# Editing a nanobody against FliW

The target was the flagellar assembly protein FliW from Bacillaceae.

Target sequence: MRITTKYHGEVDINPEQILLFPKGIPAFEEETQYTLLPFPNNDWFQILQSTNNPQLGFVTISPFVFFNDYDFLLDDASMEQLGYPSEGSIEILSILTVRDPFEDSTLNLQAPLVINRNEKIGKQLILNDTHYRIRHKISAN

Starting nanobody, numbered sequentially along the chain: QLQLVESGGGLVQAGGSMRLSCAASRNIENDLMGWHRQAPGKQRELVAKIFIFVTDYADSVKGRFTISRDNTKNTVYLQMNSLKVEDTAVYYCAAALGPRRWGYWGQGTQVTVSS

In silico complex, binder last:
Amino acid sequence: MRITTKYHGEVDINPEQILLFPKGIPAFEEETQYTLLPFPNNDWFQILQSTNNPQLGFVTISPFVFFNDYDFLLDDASMEQLGYPSEGSIEILSILTVRDPFEDSTLNLQAPLVINRNEKIGKQLILNDTHYRIRHKISAN
Amino acid sequence: QLQLVESGGGLVQAGGSMRLSCAASRNIENDLMGWHRQAPGKQRELVAKIFIFVTDYADSVKGRFTISRDNTKNTVYLQMNSLKVEDTAVYYCAAALGPRRWGYWGQGTQVTVSS
Repeated sequence: MRITTKYHGEVDINPEQILLFPKGIPAFEEETQYTLLPFPNNDWFQILQSTNNPQLGFVTISPFVFFNDYDFLLDDASMEQLGYPSEGSIEILSILTVRDPFEDSTLNLQAPLVINRNEKIGKQLILNDTHYRIRHKISAN
Repeated sequence: QLQLVESGGGLVQAGGSMRLSCAASRNIENDLMGWHRQAPGKQRELVAKIFIFVTDYADSVKGRFTISRDNTKNTVYLQMNSLKVEDTAVYYCAAALGPRRWGYWGQGTQVTVSS
């Protein structure tokens, strides 16, 4: 399957790797189909790219790379919406806001992306009862 | 395909300092690297990790230990200051295969802190 992206141009993707976000992502609710594309020069970062909107992609990384104690619970509604994932099928990503210099970049720890890798369903959570912020500097613990 | 060799362990008195080194068999500039330790009768625990320039530490060592690396030597360091008897453990260098999965391990180096 071929898609158009702003920063990677036209890219061939395996249709089986398309992720469905049935409710979209907040502020982008109409965009429900995404794929993960490689970030240049570092495989730990990925771009969550809309398959239908070339201009829409989020730079992401697992928050556990930076924050060892990061943790949260999935409520029953989120478990249902994600197709009742097993622990081994869950991937957690945080949206990175890239800054210059890069050490001033921030992660949205308040709103993780949670993906059931087996069912290929994703959701952005909002964590309400935590001290996690939407702009956690990666250089500050 | 990654080999890790620790050095610098030994006996030190409480309040003292020690630096551990971990030599890697290849460039580790883009790897998530970490130091773990295992005290007698305890589970192995993450002590410190480094990704690019970002570091994180276990609460028990914050302010006393510093992880760093020299990419020209493919080497990761753990500087340990204000050592306590509780820091006595075998220290392991590790490289991650995933954000929560450590897949490459050194053989470990013993650190013994005497009172």

Nothing was measured at the bench; all structures and effects on binding are computed predictions.

## Step 1: Pro99 to Met

The binder's Pro99, in CDR3, rested against target Trp44 and Ser62. With Met in its place, the variant ranked worse than the starting design, which remained the baseline. No reliable binding pose emerged. The proline ring may have provided both a compact contact and a useful restraint on the loop.

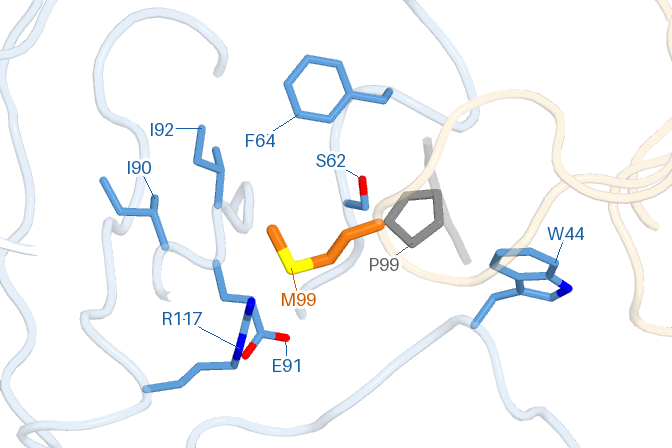
Pro99 to Met, with the old side chain gray, the new one orange and target residues, including Trp44, Ser62 and Phe64, blue. Dashes in these pictures mark polar contacts in a single prediction; the text follows the consensus of the predictions, so the two can differ.

## Step 2: Asn30 to Gln

In CDR1, Asn30 hydrogen-bonded to the backbone of target Asn41, lay against Asn42 and bonded through its own backbone to Trp44. Lengthening it to Gln left the ranking about level, and the baseline was kept. Gln30 formed a hydrogen bond to target Asn42 instead, which perhaps offset the contacts it gave up.

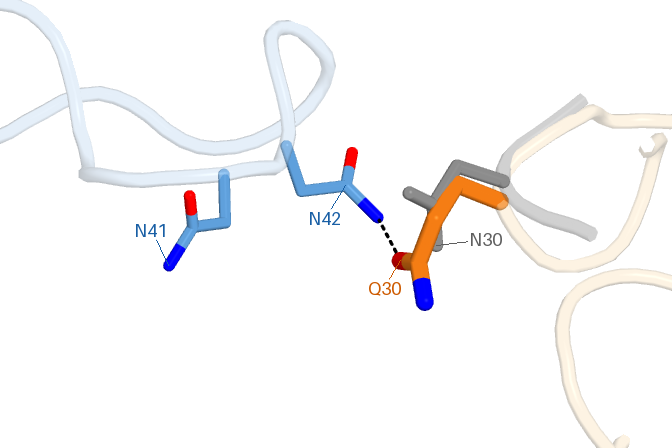
Asn30 to Gln beside target Asn41 and Asn42.

## Step 3: Gly98 to Ile

Gly98 in CDR3 only grazed target Trp44. The Ile variant came out behind in the prediction and was set aside. It could not be placed with confidence, and so faint an original contact explained little. A β-branched side chain may have disturbed the loop's shape.

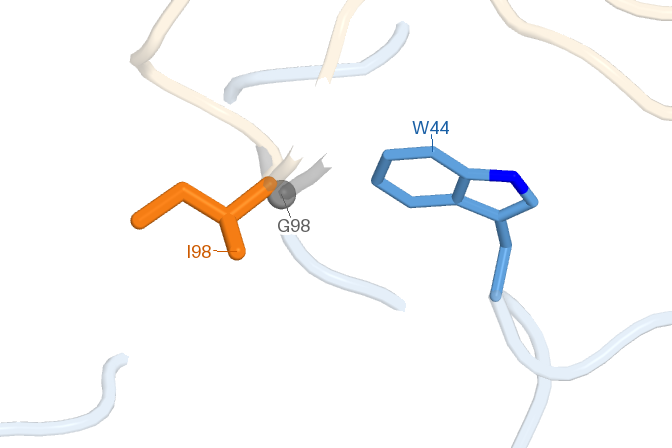
Gly98 to Ile near target Trp44.

## Step 4: Phe53 to Thr

Phe53 in CDR2 lay against target Phe102, Glu103 and Ile138. With Thr there, the design was expected to be a far stronger binder, and it became the baseline.

Thr53 hydrogen-bonded to Glu103. The binder's Ile52 and Val54 now reached target Phe102, and its Lys49 gained a hydrogen bond to target Asn68. A small hydroxyl-bearing residue probably suited the glutamate better than a phenyl ring did, while letting its neighbours settle closer.

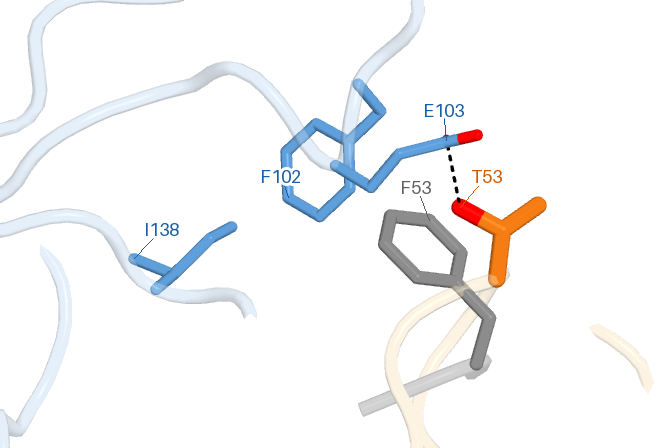
Phe53 to Thr with target Phe102, Glu103 and Ile138.

## Step 5: Phe51 to Ile and Pro99 to Arg

Phe51 in CDR2 sat in a hydrophobic patch formed by target Trp44, Phe45, Ile61, Val65 and Phe66. The binder's Pro99 by now touched target Phe64 as well as Trp44 and Ser62. Changed to Ile and Arg respectively, they gave a variant that ranked far worse and had no dependable pose. Both edits could have cost nonpolar packing, but their shares could not be separated.

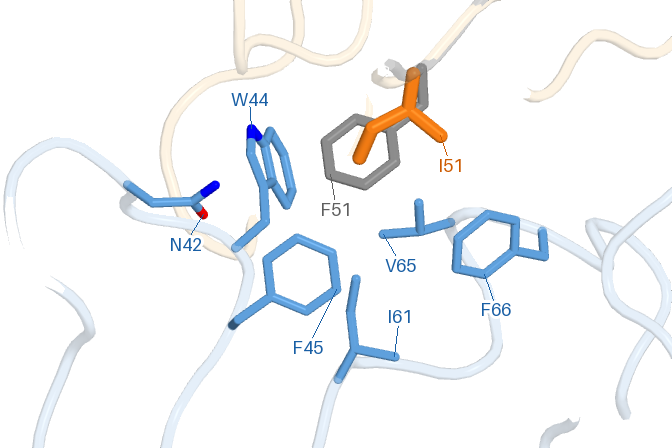
Phe51 to Ile among target Trp44, Phe45, Ile61, Val65 and Phe66.

## Step 6: Phe51 to Met and Gly98 to Phe

Met replaced the binder's Phe51 in the hydrophobic patch, and Phe replaced Gly98 at the fringe of target Trp44. The prediction put this pair far behind the baseline, with its placement uncertain. Flexible methionine may have been a poor substitute for a flat ring, although the added bulk in CDR3 could equally have mattered.

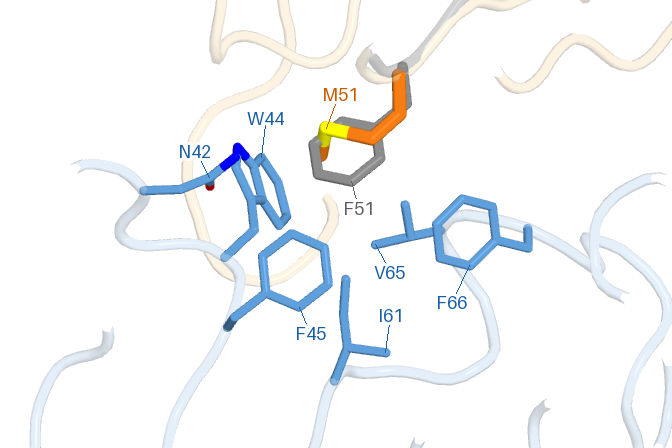
Phe51 to Met among target Trp44, Phe45, Ile61, Val65 and Phe66.

## Step 7: Asn30 to Pro, Thr53 to Pro and Arg100 to Lys

This step edited every CDR. Asn30 had engaged target Asn41, Asn42 and Trp44, Thr53 had bonded to target Glu103, and Arg100 had leaned on target Phe64. A far weaker binder was predicted, and no trustworthy pose was found. Proline has neither a backbone NH nor a polar side chain, so lost hydrogen bonds at positions 30 and 53 were a plausible cause.

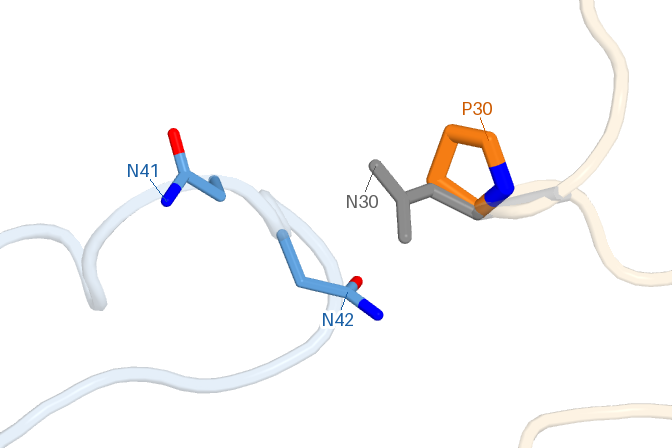
Asn30 to Pro, laid onto the earlier design's pose, near target Asn41 and Asn42.

## Step 8: Ile52 to Leu and Thr55 to Pro

Within CDR2, Ile52 touched target Phe45 and Phe102, whereas Thr55 had no lasting contact with FliW. The variant carrying Leu and Pro ranked better and became the baseline.

Leu52 kept the same partners, Pro55 still made no steady contact, and the bond from binder Lys49 to target Asn68 disappeared. The contacts therefore did not explain the gain. A closer leucine fit or a stiffer loop was possible.

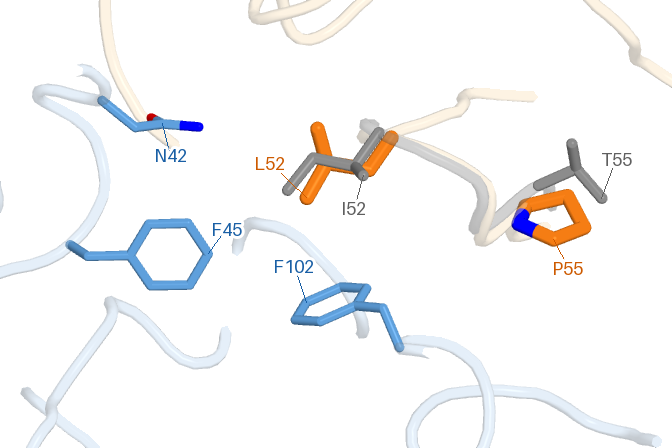
Ile52 to Leu and Thr55 to Pro with target Asn42, Phe45 and Phe102.

## Step 9: Asn30 to Tyr, Phe51 to Leu and Gly98 to Met

All these binder positions bordered target Trp44: Asn30 bonded to it through the backbone, Phe51 packed against it within the hydrophobic patch, and Gly98 brushed it. The combination came out far behind in the prediction. With no credible pose, the cause stayed open, though loss of the Phe51 ring was again a candidate.

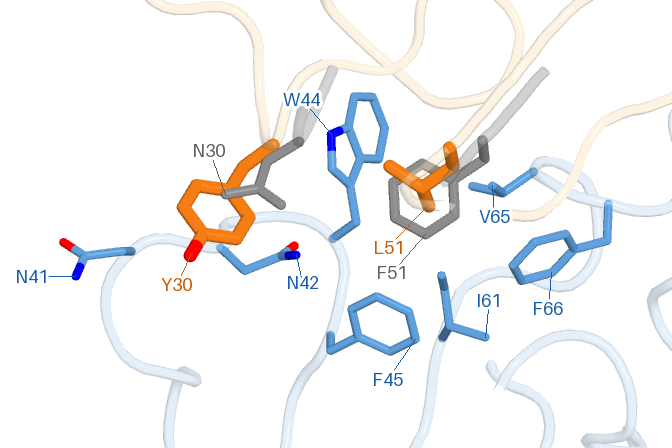
Phe51 to Leu and Asn30 to Tyr with target residues including Asn41, Asn42, Trp44 and Phe45.

## Step 10: Thr53 to His and Pro99 to Tyr

The binder's Thr53 held the hydrogen bond to target Glu103, and its Pro99 met target Trp44, Ser62 and Phe64. Introducing His and Tyr made the design rank far worse. His53 scarcely reached Glu103, while Tyr99 kept Ser62 and Phe64 but lost Trp44. Each larger residue thus gave up an interaction, suggesting that compact side chains fitted these sites better.

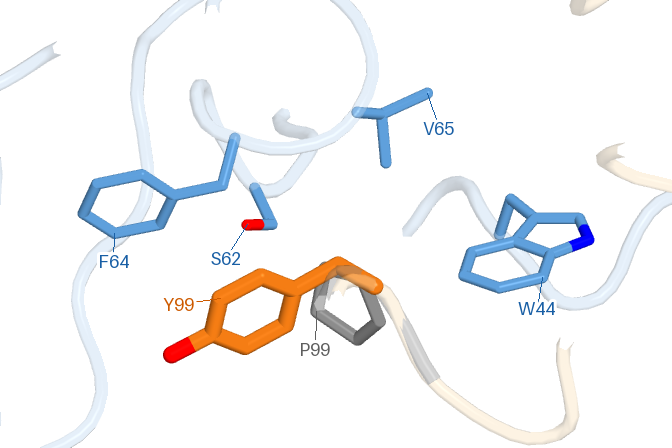
Pro99 to Tyr with target Trp44, Ser62, Phe64 and Val65.

## Step 11: Asn30 to Phe, Asp56 to Val and Gly98 to Glu

In the baseline, Asn30 contacted target Asn41, Asn42 and Trp44, Asp56 in CDR2 bonded to the backbone of target Asn68, and Gly98 skimmed Trp44. The edited design was expected to be a far stronger binder, and all three edits were carried forward.

Phe30 lost the Asn41 bond but retained the other contacts, and Glu98 remained marginal. Val56 packed against target Phe66 and Asn141. Hydrogen bonds also appeared from the backbone of binder Pro55 to Asn141, from framework Lys62 to the Asn141 backbone, and once more from Lys49 to target Asn68. Exchanging a carboxylate for a nonpolar group beside Phe66 may have extended the interface, but no edit was tested alone.

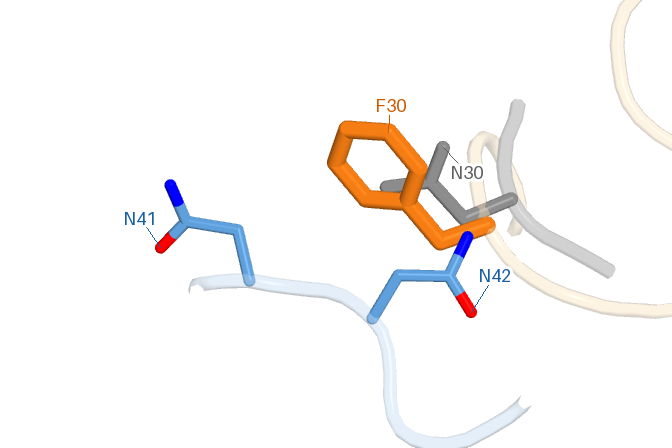
Asn30 to Phe beside target Asn41 and Asn42.

## Step 12: Phe30 to Asn, Val56 to Thr and Arg100 to Asn

The binder's Phe30 touched target Asn42 and Trp44, its Val56 touched Phe66 and Asn141, and its Arg100 touched Phe64. This set of replacements ranked worse than the new baseline.

Asn30 recovered the bond to Asn41, and Asn100 still met Phe64. Thr56 hydrogen-bonded to Asn141 and the Phe66 backbone but no longer packed against Phe66. The added hydrogen bonds brought no net benefit, perhaps because polar groups must shed water to form them.

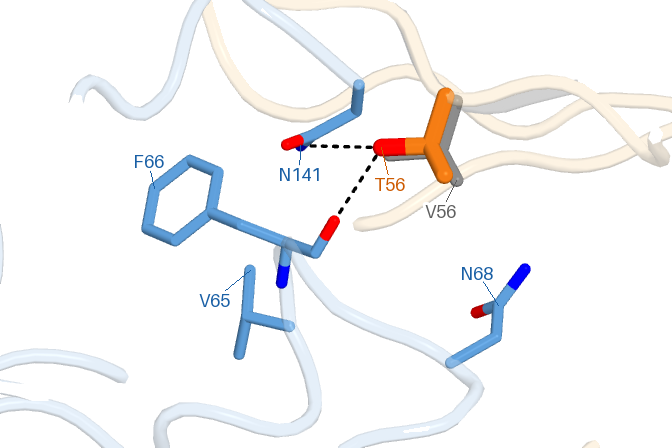
Val56 to Thr with target Val65, Phe66, Asn68 and Asn141.

## Step 13: Phe51 to Leu and Val56 to Tyr

Leu took the place of binder Phe51 in the hydrophobic patch, and Tyr that of Val56 against target Phe66 and Asn141. In the prediction, the variant fell behind.

Leu51 retained most of the patch but missed Ile61, and Tyr56 lay against Asn68 and Asn141, leaving Phe66. Binder Leu32 gained contact with target Val65, while Pro99 lost Phe64. Less complete hydrophobic packing was a likely reason for the decline.

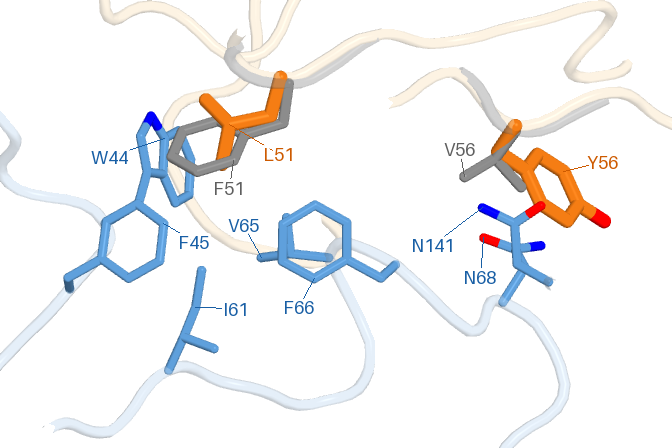
Phe51 to Leu and Val56 to Tyr with target residues including Ile61, Phe66, Asn68 and Asn141.

## Step 14: Leu32 to Val and Lys49 to Leu

Leu32 in CDR1 rested on target Trp44, while Lys49 in CDR2 hydrogen-bonded to target Asn68 and the backbones of Phe64 and Val65. The double edit was expected to give a far weaker binder, and it yielded no reliable pose. Leucine cannot donate lysine's side-chain hydrogen bonds, and the shorter valine may have fallen short of Trp44.

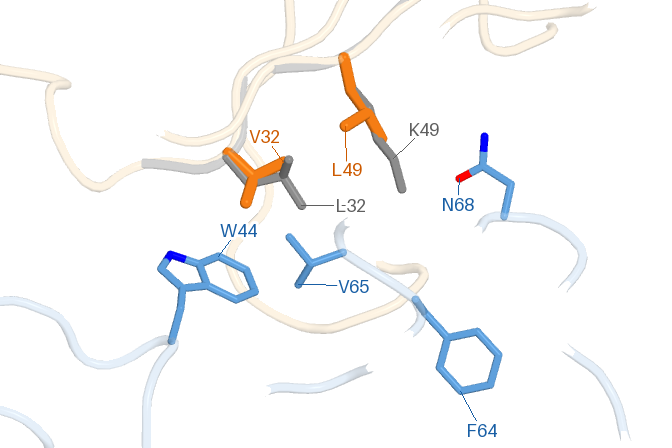
Lys49 to Leu and Leu32 to Val, laid onto the earlier design's pose, with target Trp44, Phe64, Val65 and Asn68.

## Step 15: Phe51 to Pro

Here the binder's Phe51, seated in the hydrophobic patch, was edited alone. The Pro variant ranked far worse, and its binding geometry was unresolved. Proline probably could not span the patch and may also have distorted the backbone.

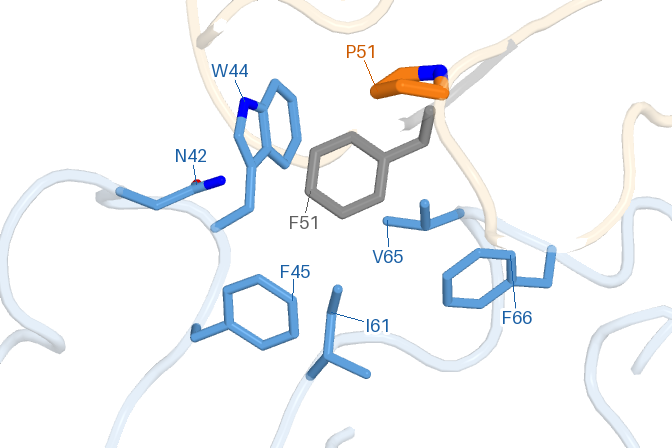
Phe51 to Pro, laid onto the earlier design's pose, with target Trp44, Phe45, Ile61, Val65 and Phe66.

## Step 16: Phe30 to Ser, Leu32 to Tyr and Ala96 to Phe

The binder's Leu32 and its CDR3 residue Ala96 both packed against target Trp44. Phe30 bonded to that residue through the backbone and rested on target Asn42. Together the edits came out far behind in the prediction.

Ser30 made only glancing contacts. Tyr32 and Phe96 still touched Trp44, and Tyr32 also packed against target Val65 and bonded to its backbone. However, binder Lys49 lost its own bond to Val65, and Pro99 lost target Phe64 and Val65. The larger rings may have pushed these neighbours out of position.

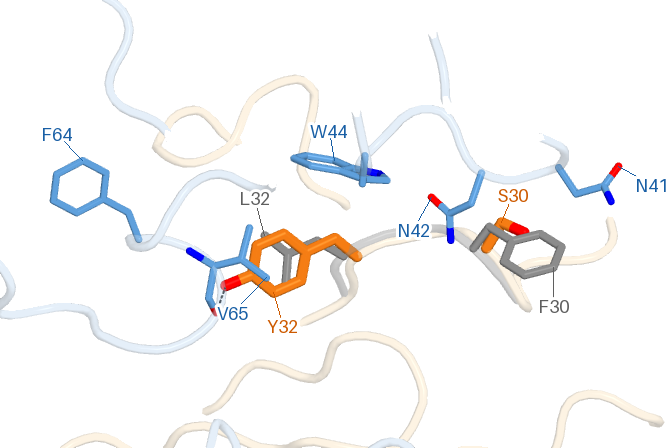
Leu32 to Tyr and Phe30 to Ser with target Asn41, Asn42, Trp44, Phe64 and Val65.

## The resulting design

The best design was that of step 11, which ranked far better than the start. It carried Asn30 to Phe, Ile52 to Leu, Phe53 to Thr, Thr55 to Pro, Asp56 to Val and Gly98 to Glu, and its interface was predicted with confidence.

Final sequence: QLQLVESGGGLVQAGGSMRLSCAASRNIEFDLMGWHRQAPGKQRELVAKIFLTVPVYADSVKGRFTISRDNTKNTVYLQMNSLKVEDTAVYYCAAALEPRRWGYWGQGTQVTVSS

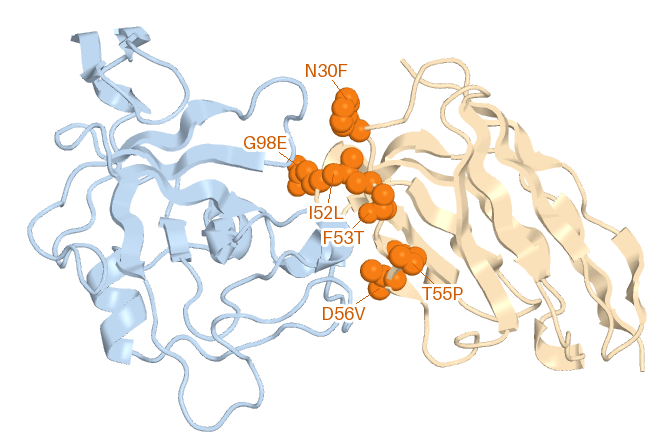
The final complex, with the target pale blue, the binder pale orange and side chains that differ from the start as orange spheres.

## What FliW wants from a binder

The predictions favored Phe at binder position 51, covering target Trp44, Phe45, Ile61, Val65 and Phe66. Around Trp44 they favored the modest nonpolar side chains of Leu32, Ala96 and Pro99. Every variant lacking Phe51 or Pro99 ranked lower, although most carried other edits too.

Polar groups were favored at particular sites: Thr53 facing target Glu103, the only gain traced to a single edit, and Lys49 donating hydrogen bonds to the target backbone at Phe64 and Val65. Nonpolar Leu52, Val54 and Val56 covered target Phe45, Phe102 and Phe66 between them. Phe30, Leu52, Pro55, Val56 and Glu98 were supported only in combination.

The predictions argued against Ile at position 98 and, less directly, against bulky rings at 32, 53, 56, 96 and 99 and proline at 30 or 53. They also disfavored variants that gained hydrogen bonds while surrendering established packing.